# Designing a minibinder against an Lrp/AsnC-type regulator

The target is a transcriptional regulatory protein from Actinomycetota, probably of the Lrp/AsnC family.

Target sequence, possibly a single domain: MQRLIETEVMQIVAVTDPIQLGFARQALIGIRATGDTTKLAQQLAAIPAIDYVVLTAGTFDVIAELVCKDDGDLLDLLNLEIRALPGVLSTETLVYLKLVKQQYNWGVK

Starting binder, 66 residues: GPGVVGVFIEFDDENDPHYPEIRAYTLSLIREVRRRFRGESIKINANVKKLKSGEYEIVIRVFRIQ

Structure prediction before any mutation:
């Protein structure tokens, strides 16, 4: 049995001022799919920019929530990571504009 | 399978008011790395540190898995 070897091949150092960054974007992606939706959901969950994946019954088979830095980033995520997965038939994107309310109920009912 | 990628991001304080923007930027850099190494088995470690200047240092180390 051979042990896996890790060899550092690249290092990137970036220094950024938050004031130069725009607001991060979040979006909910509704996905209609063919085939094994559990496998698709697992593949989606492996994408670092996706924070939330749910199997659903209804118009969509899978719902995913993602974070990205701008419109170009969103386009890349949709085309290169999500729509490239086997079984994805269509995606619908709901870009978040403003968080109006977020509430957690701890220890109550 | 091709392109086995482990991605690990460490961020000192997730409650930092700039966390969403810095995280999104870091993720965009990681995505560029993954495209550059498409088809290779790699691991990506990202460490994000707030500097005394108020700027953020993002160090991304890429390892080939053999």
């Amino acid at each position: 049995m051979q042990r896996l070897i890790e060899t550092e091949v690249m290092q990137i150092v970036a220094v950024t001022d938050p004031i130069q960054l725009g607001f991060a974007r979040q979006a909910l992606i509704g996905i209609r799919a063919t085939g094994d939706t559990t496998k698709l959901a697992q593949q989606l969950a492996a994408i670092p920019a996706i924070d939330y994946v749910v199997l659903t019954a209804g118009t969509f088979d899978v719902i995913a929530e993602l974070v990205c830095k701008d419109d170009g980033d969103l386009l890349d995520l949709l085309n290169l990571e999500i729509r490239a997965l086997p079984g994805v038939l269509s995606t619908e994107t709901l870009v978040y504009l403003k968080l109006v309310k977020q509430q957690y109920n701890w220890g109550v009912k | 399978g091709p392109g086995v990628v482990g991605v690990f991001i460490e961020f000192d304080d997730e409650n930092d008011p700039h966390y969403p923007e810095i995280r999104a930027y870091t993720l965009s850099l990681i995505r560029e790395v993954r495209r550059r190494f498409r088809g290779e088995s790699i691991k990506i470690n990202a460490n994000v540190k707030k500097l005394k200047s108020g700027e953020y240092e993002i160090v991304i180390r890429v390892f080939r898995i053999q």

The site has two parts. Binder strand 3 pairs, backbone to backbone, with target Ile5 to Thr16. Binder helix 1 lies across target Pro18, Leu21 and Pro48 and reaches the acidic Asp51, Asp73, Asp76 and Glu81.

All structures and binding changes here are computed, not measured. Each step modifies the reference, the best design so far, and only improvements are carried forward.

## Step 1: R34S and I58L

Problem: Binder Arg34 touches target Pro48 and forms a salt bridge with Glu81; binder Ile58 shares a backbone hydrogen bond with target Ala14. Does the R34S/I58L variant retain less affinity than the reference?

Solution: Yes, it is predicted to retain far less. No reliable binding arrangement emerges. Losing the salt bridge may contribute, but the replacements cannot be judged separately.

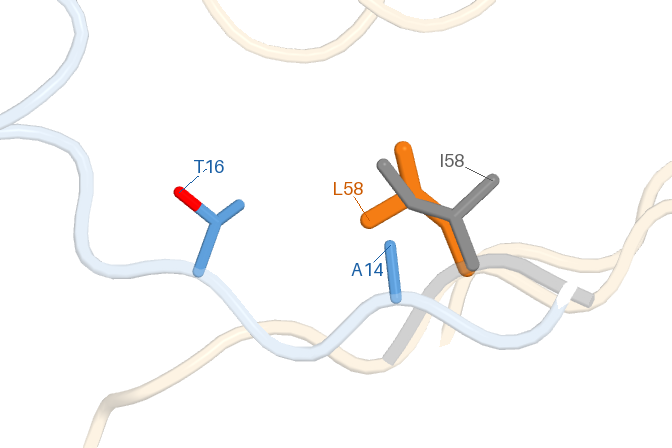
I58L beside target Ala14 and Thr16, with the old side chain gray, the new one orange and target residues blue. In every panel, a dashed line is a polar contact in that particular model; some don't hold up in repeat predictions, and the text doesn't count them.

## Step 2: E21I

Problem: Binder Glu21, in helix 1, touches target Leu21 and Phe23 and hydrogen-bonds to the target's Ala24 backbone. Does E21I leave affinity intact?

Solution: Predicted affinity actually increases, and this becomes the reference. Isoleucine nestles against target Leu21, Gly22, Phe23, Ala24 and Lys69, although binder Arg35 loses its salt bridge to target Asp76. This largely nonpolar patch probably prefers hydrocarbon to a charge.

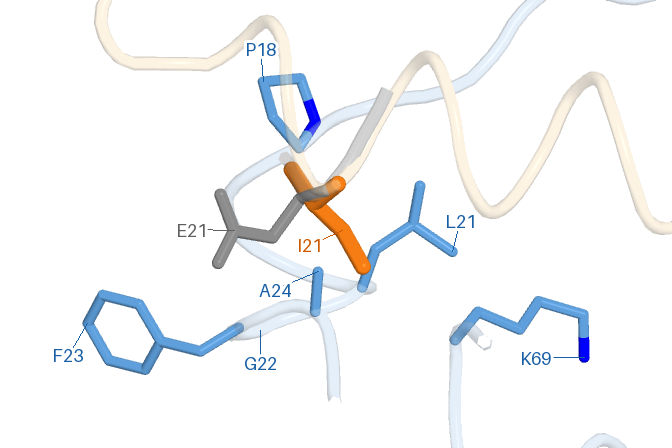
E21I among target Leu21, Gly22, Phe23, Ala24 and Lys69.

## Step 3: R34I and N45I

Problem: Binder Arg34 meets target Pro48 and Glu81; binder Asn45, in strand 2, has no lasting target contact. In which direction do R34I and N45I shift affinity?

Solution: Downward; predicted affinity drops. Binder Ile34 still touches Pro48 but cannot pair with Glu81, and position 45 remains unengaged. The missing charge pair is a plausible cause, though N45I may contribute.

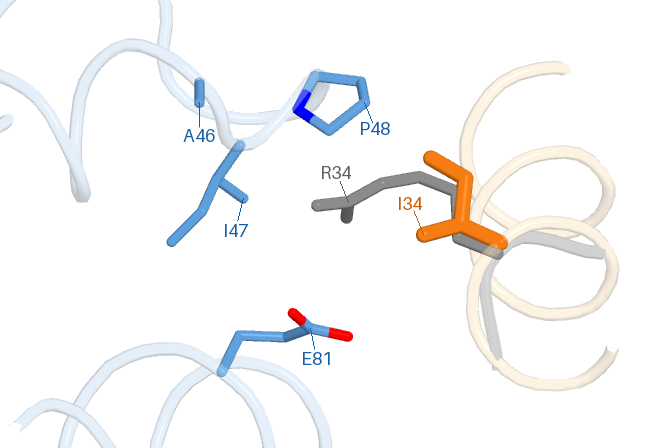
R34I near target Pro48 and Glu81.

## Step 4: Y25I and R61I

Problem: The binder's helical Tyr25 rests on target Thr16, Leu21 and Lys69, and its strand 3 Arg61 on target Glu8. Does the Y25I/R61I version improve on the reference?

Solution: No, modelled binding declines. Binder Ile61 still meets Glu8, but Ile25 misses Thr16. Tyrosine's reach may matter, although neither replacement is tested alone.

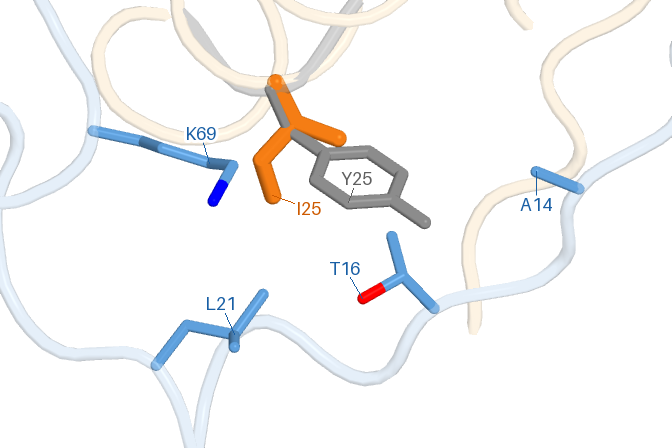
Y25I near target Thr16, Leu21 and Lys69.

## Step 5: K43R

Problem: Binder Lys43, in strand 2, lies against target Glu6 in a salt bridge. Does the K43R variant retain less affinity?

Solution: No, it is expected to retain about the same, so lysine stays. Arginine preserves the bridge, suggesting that either positive side chain serves.

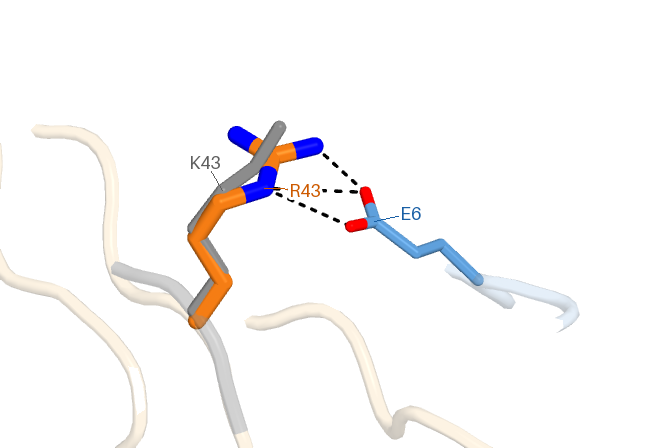
K43R beside target Glu6.

## Step 6: P20E

Problem: Binder Pro20, in helix 1, only grazes target Ala24. Does P20E leave affinity intact?

Solution: No, computed affinity drops. Glutamate merely brushes target Ala24 and Val67, so the contacts do not explain the loss.

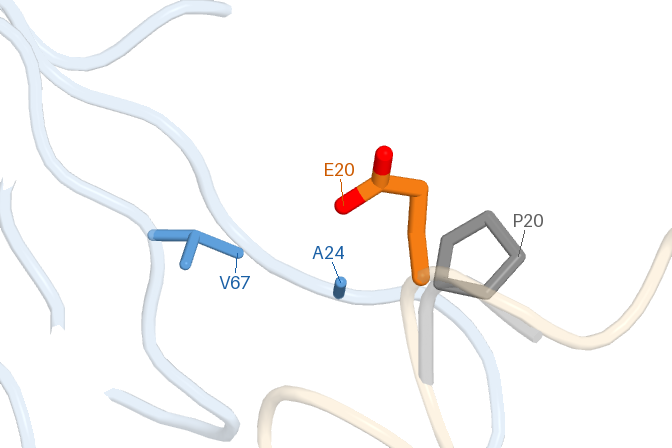
P20E near target Ala24 and Val67.

## Step 7: F37D and Y56G

Problem: The binder's helical Phe37 covers target Val9 and Met10. Binder Tyr56, in strand 3, touches target Pro18 and pairs with the Thr16 backbone. Which way do F37D and Y56G move affinity?

Solution: Sharply downward in the prediction, which offers no trustworthy bound structure. Removing both rings probably costs nonpolar contact, and glycine may loosen the strand.

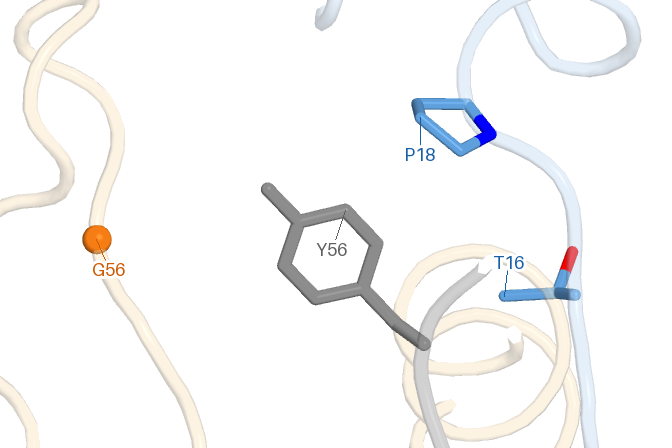
Y56G, with the variant laid onto the reference's pose, near target Thr16 and Pro18.

## Step 8: I30F and R31L

Problem: In helix 1, binder Ile30 skims target Pro48, while binder Arg31 forms a salt bridge with target Asp73 and touches Leu77 and Glu81. Does the I30F/R31L version bind better?

Solution: No, predicted binding declines greatly. Binder Leu31 keeps Leu77 and Glu81 but loses the bridge, and Phe30 still only skims Pro48. Lost charge, added bulk or both could be responsible.

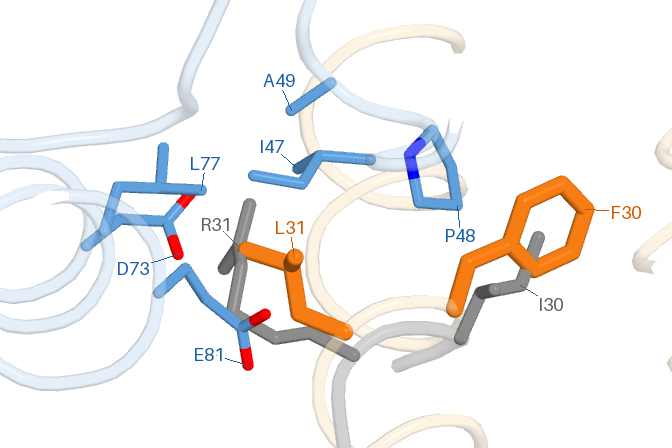
R31L and I30F near target Pro48, Asp73, Leu77 and Glu81.

## Step 9: I22F and R64G

Problem: The binder's helical Ile22 touches target Pro18. Binder Arg64, in strand 3, rests on target Val9 and pairs with the Thr7 backbone. Does the I22F/R64G variant retain less affinity?

Solution: Yes, far less by computation. Phenylalanine spreads over target Thr16, Asp17, Pro18 and Leu21, while binder Tyr25 and Glu55 lose Thr16. Glycine keeps the backbone bond but gives up Val9. The ring may displace its neighbours, or the strand may become too flexible.

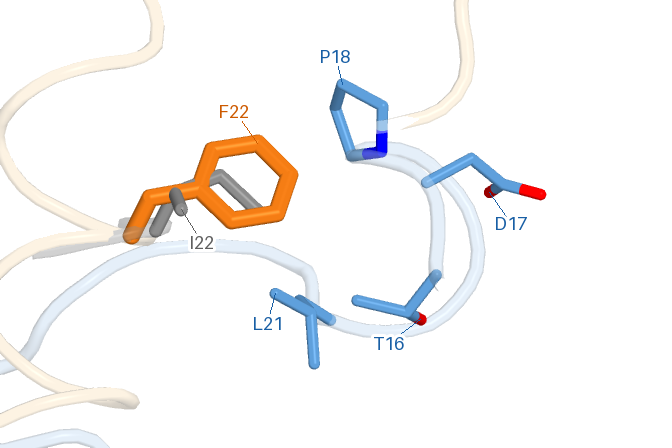
I22F among target Thr16, Asp17, Pro18 and Leu21.

## Step 10: F63Y

Problem: Binder Phe63, in strand 3, lies along target Glu6, Thr7 and Glu8. Does F63Y leave affinity intact?

Solution: Yes, predicted affinity is essentially intact, and the reference stands. Tyrosine touches Thr7 and Glu8, its hydroxyl apparently adding little.

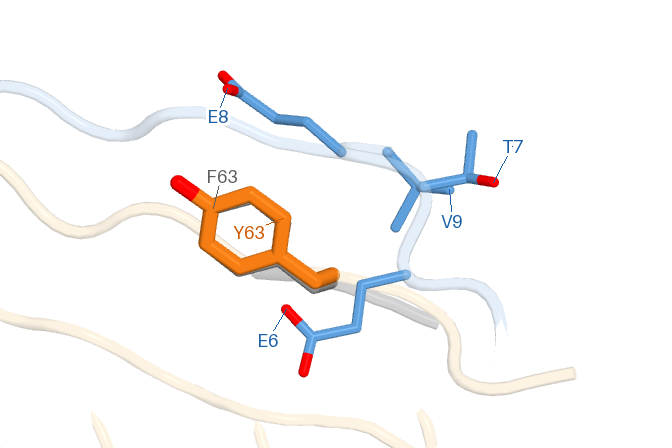
F63Y along target Glu6 to Val9.

## Step 11: F63L

Problem: F63L removes the same binder ring from target Glu6, Thr7 and Glu8. In which direction does affinity shift?

Solution: Neither; modelled affinity is about unchanged, so phenylalanine stays. Leucine touches only Glu6, suggesting that this polar stretch does not need a ring.

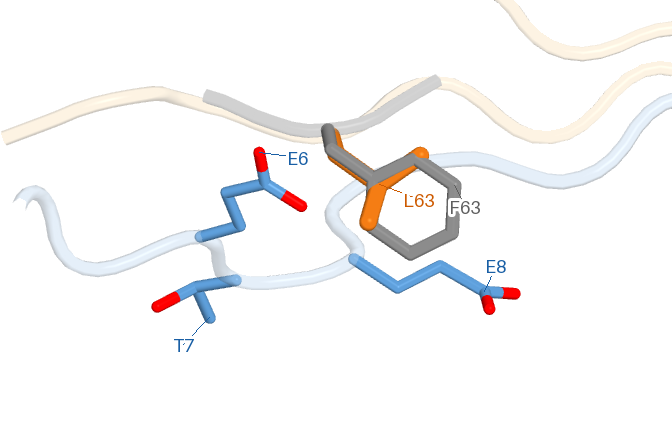
F63L along target Glu6, Thr7 and Glu8.

## Step 12: R23D

Problem: Binder Arg23, in helix 1, forms a salt bridge with target Asp51. Does R23D improve binding?

Solution: No, predicted binding declines. Aspartate finds no stable partner, probably because it is shorter and shares Asp51's negative charge.

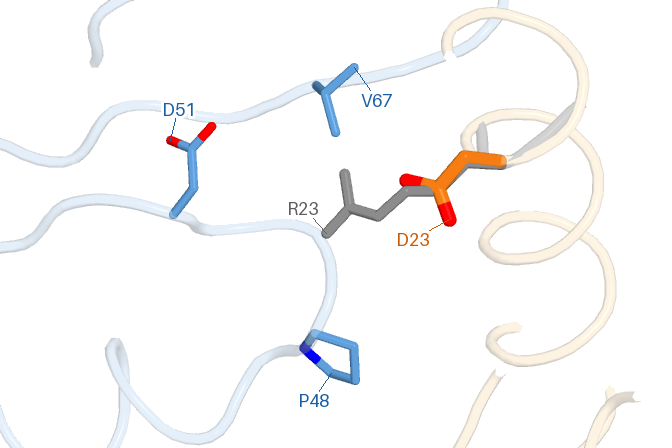
R23D near target Pro48, Asp51 and Val67.

## Step 13: I58F

Problem: Binder Ile58, in strand 3, pairs through its backbone with target Ala14. Does the I58F variant retain less affinity?

Solution: Yes, it is predicted to retain far less. Phenylalanine keeps the bond and presses on target Ala14 and Thr16, but binder Val7, Ile21 and Tyr25 lose target Pro48, Gly22 and Thr16, respectively. Isoleucine's shape may help seat the helix, which would also fit step 1.

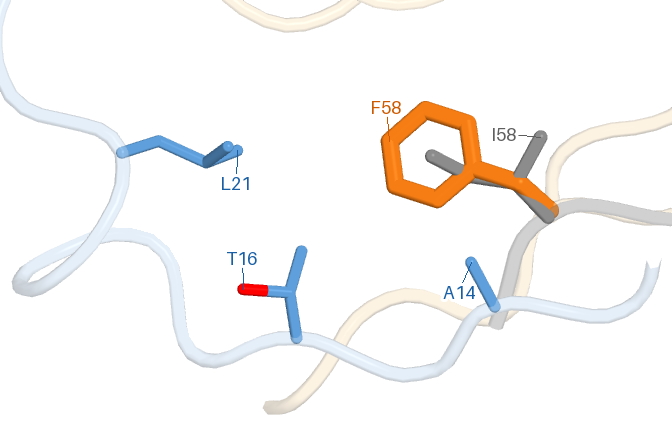
I58F near target Ala14, Thr16 and Leu21.

## Step 14: H18Y

Problem: Binder His18, in helix 1, leans on target Pro18. Does H18Y leave affinity intact?

Solution: No, computed affinity drops. Tyrosine still meets Pro18, while binder Arg34 loses target Pro48. The local contacts offer no clear explanation.

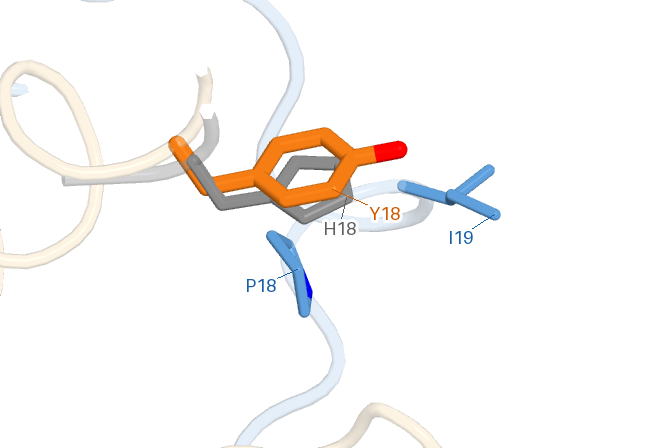
H18Y beside target Pro18 and Ile19.

## Step 15: Y25T and F37I

Problem: Binder Tyr25 touches target Thr16, Leu21 and Lys69; binder Phe37 covers target Val9 and Met10. Which way do Y25T and F37I shift affinity?

Solution: Downward; expected affinity falls. Threonine keeps Leu21 and Lys69 but misses Thr16, as isoleucine does in step 4, and binder Ile37 reaches only Met10. Either smaller side chain may leave a gap.

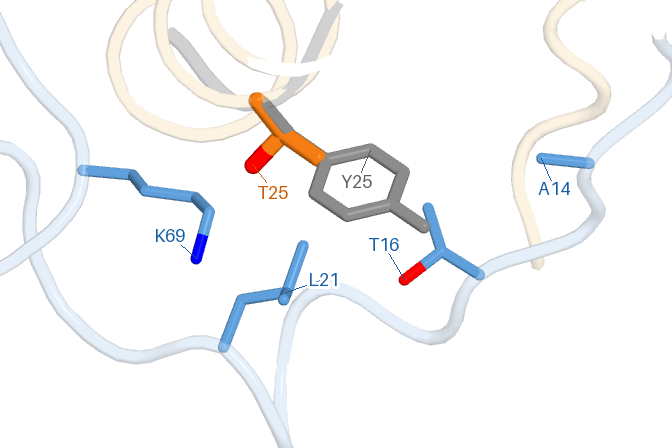
Y25T near target Thr16, Leu21 and Lys69.

## Step 16: E10D and R35M

Problem: Binder Glu10, in strand 1, has no lasting target contact, and the binder's helical Arg35 just brushes target Leu80. Does the E10D/R35M version bind better?

Solution: Yes, predicted binding improves, and both replacements enter the reference. Binder Asp10 remains unengaged, while Met35 settles against target Glu81. Binder Arg31 leaves target Leu77 and gains a salt bridge with Asp76. Removing a neighbouring positive charge may free Arg31, but neither replacement is isolated.

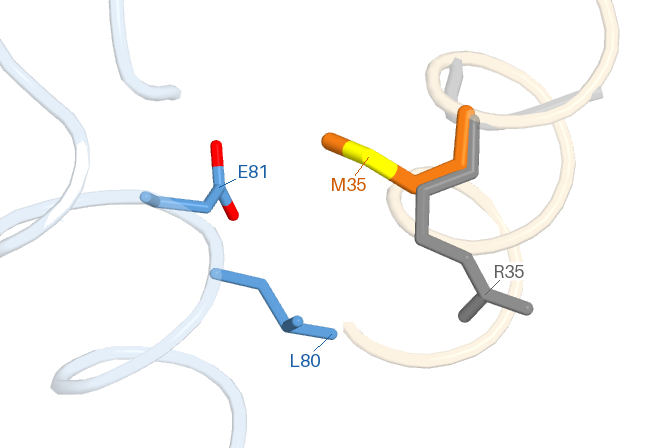
R35M beside target Leu80 and Glu81.

## What this target wants

The best design combines E10D, E21I and R35M. Its interface is confidently modelled, and it is predicted to bind far better than the start.

Final sequence: GPGVVGVFIDFDDENDPHYPIIRAYTLSLIREVRMRFRGESIKINANVKKLKSGEYEIVIRVFRIQ

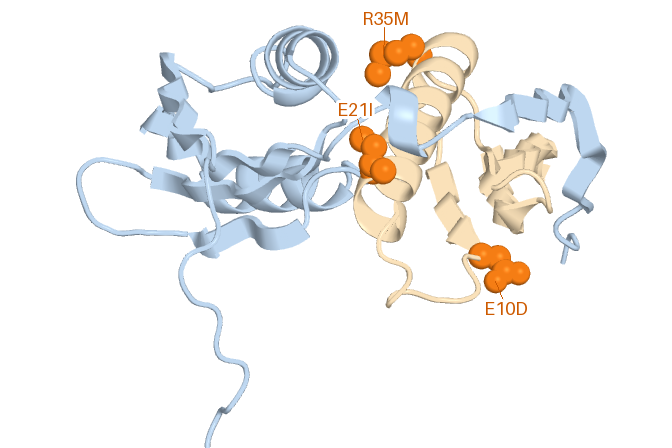
The final complex, with the target pale blue, the binder pale orange and side chains that differ from the start as orange spheres.

The predictions favor a binder strand, Tyr56 to Gln66, paired with the target's backbone, with isoleucine kept at 58. Binder position 63 accepts phenylalanine, tyrosine or leucine, and 43 accepts lysine or arginine.

On the binder helix, they favor nonpolar Ile21 and positive Arg23 facing target Asp51, with His18 and Pro20 left in place. Paired replacements suggest, less firmly, aromatic rings at 25 and 37, arginines at 31 and 34 facing the target's acids, and methionine at 35.

They argue against an acid at binder position 20 or 23 and a bulky ring at 58, and more tentatively against rings at 22 or 30 and glycine in the pairing strand.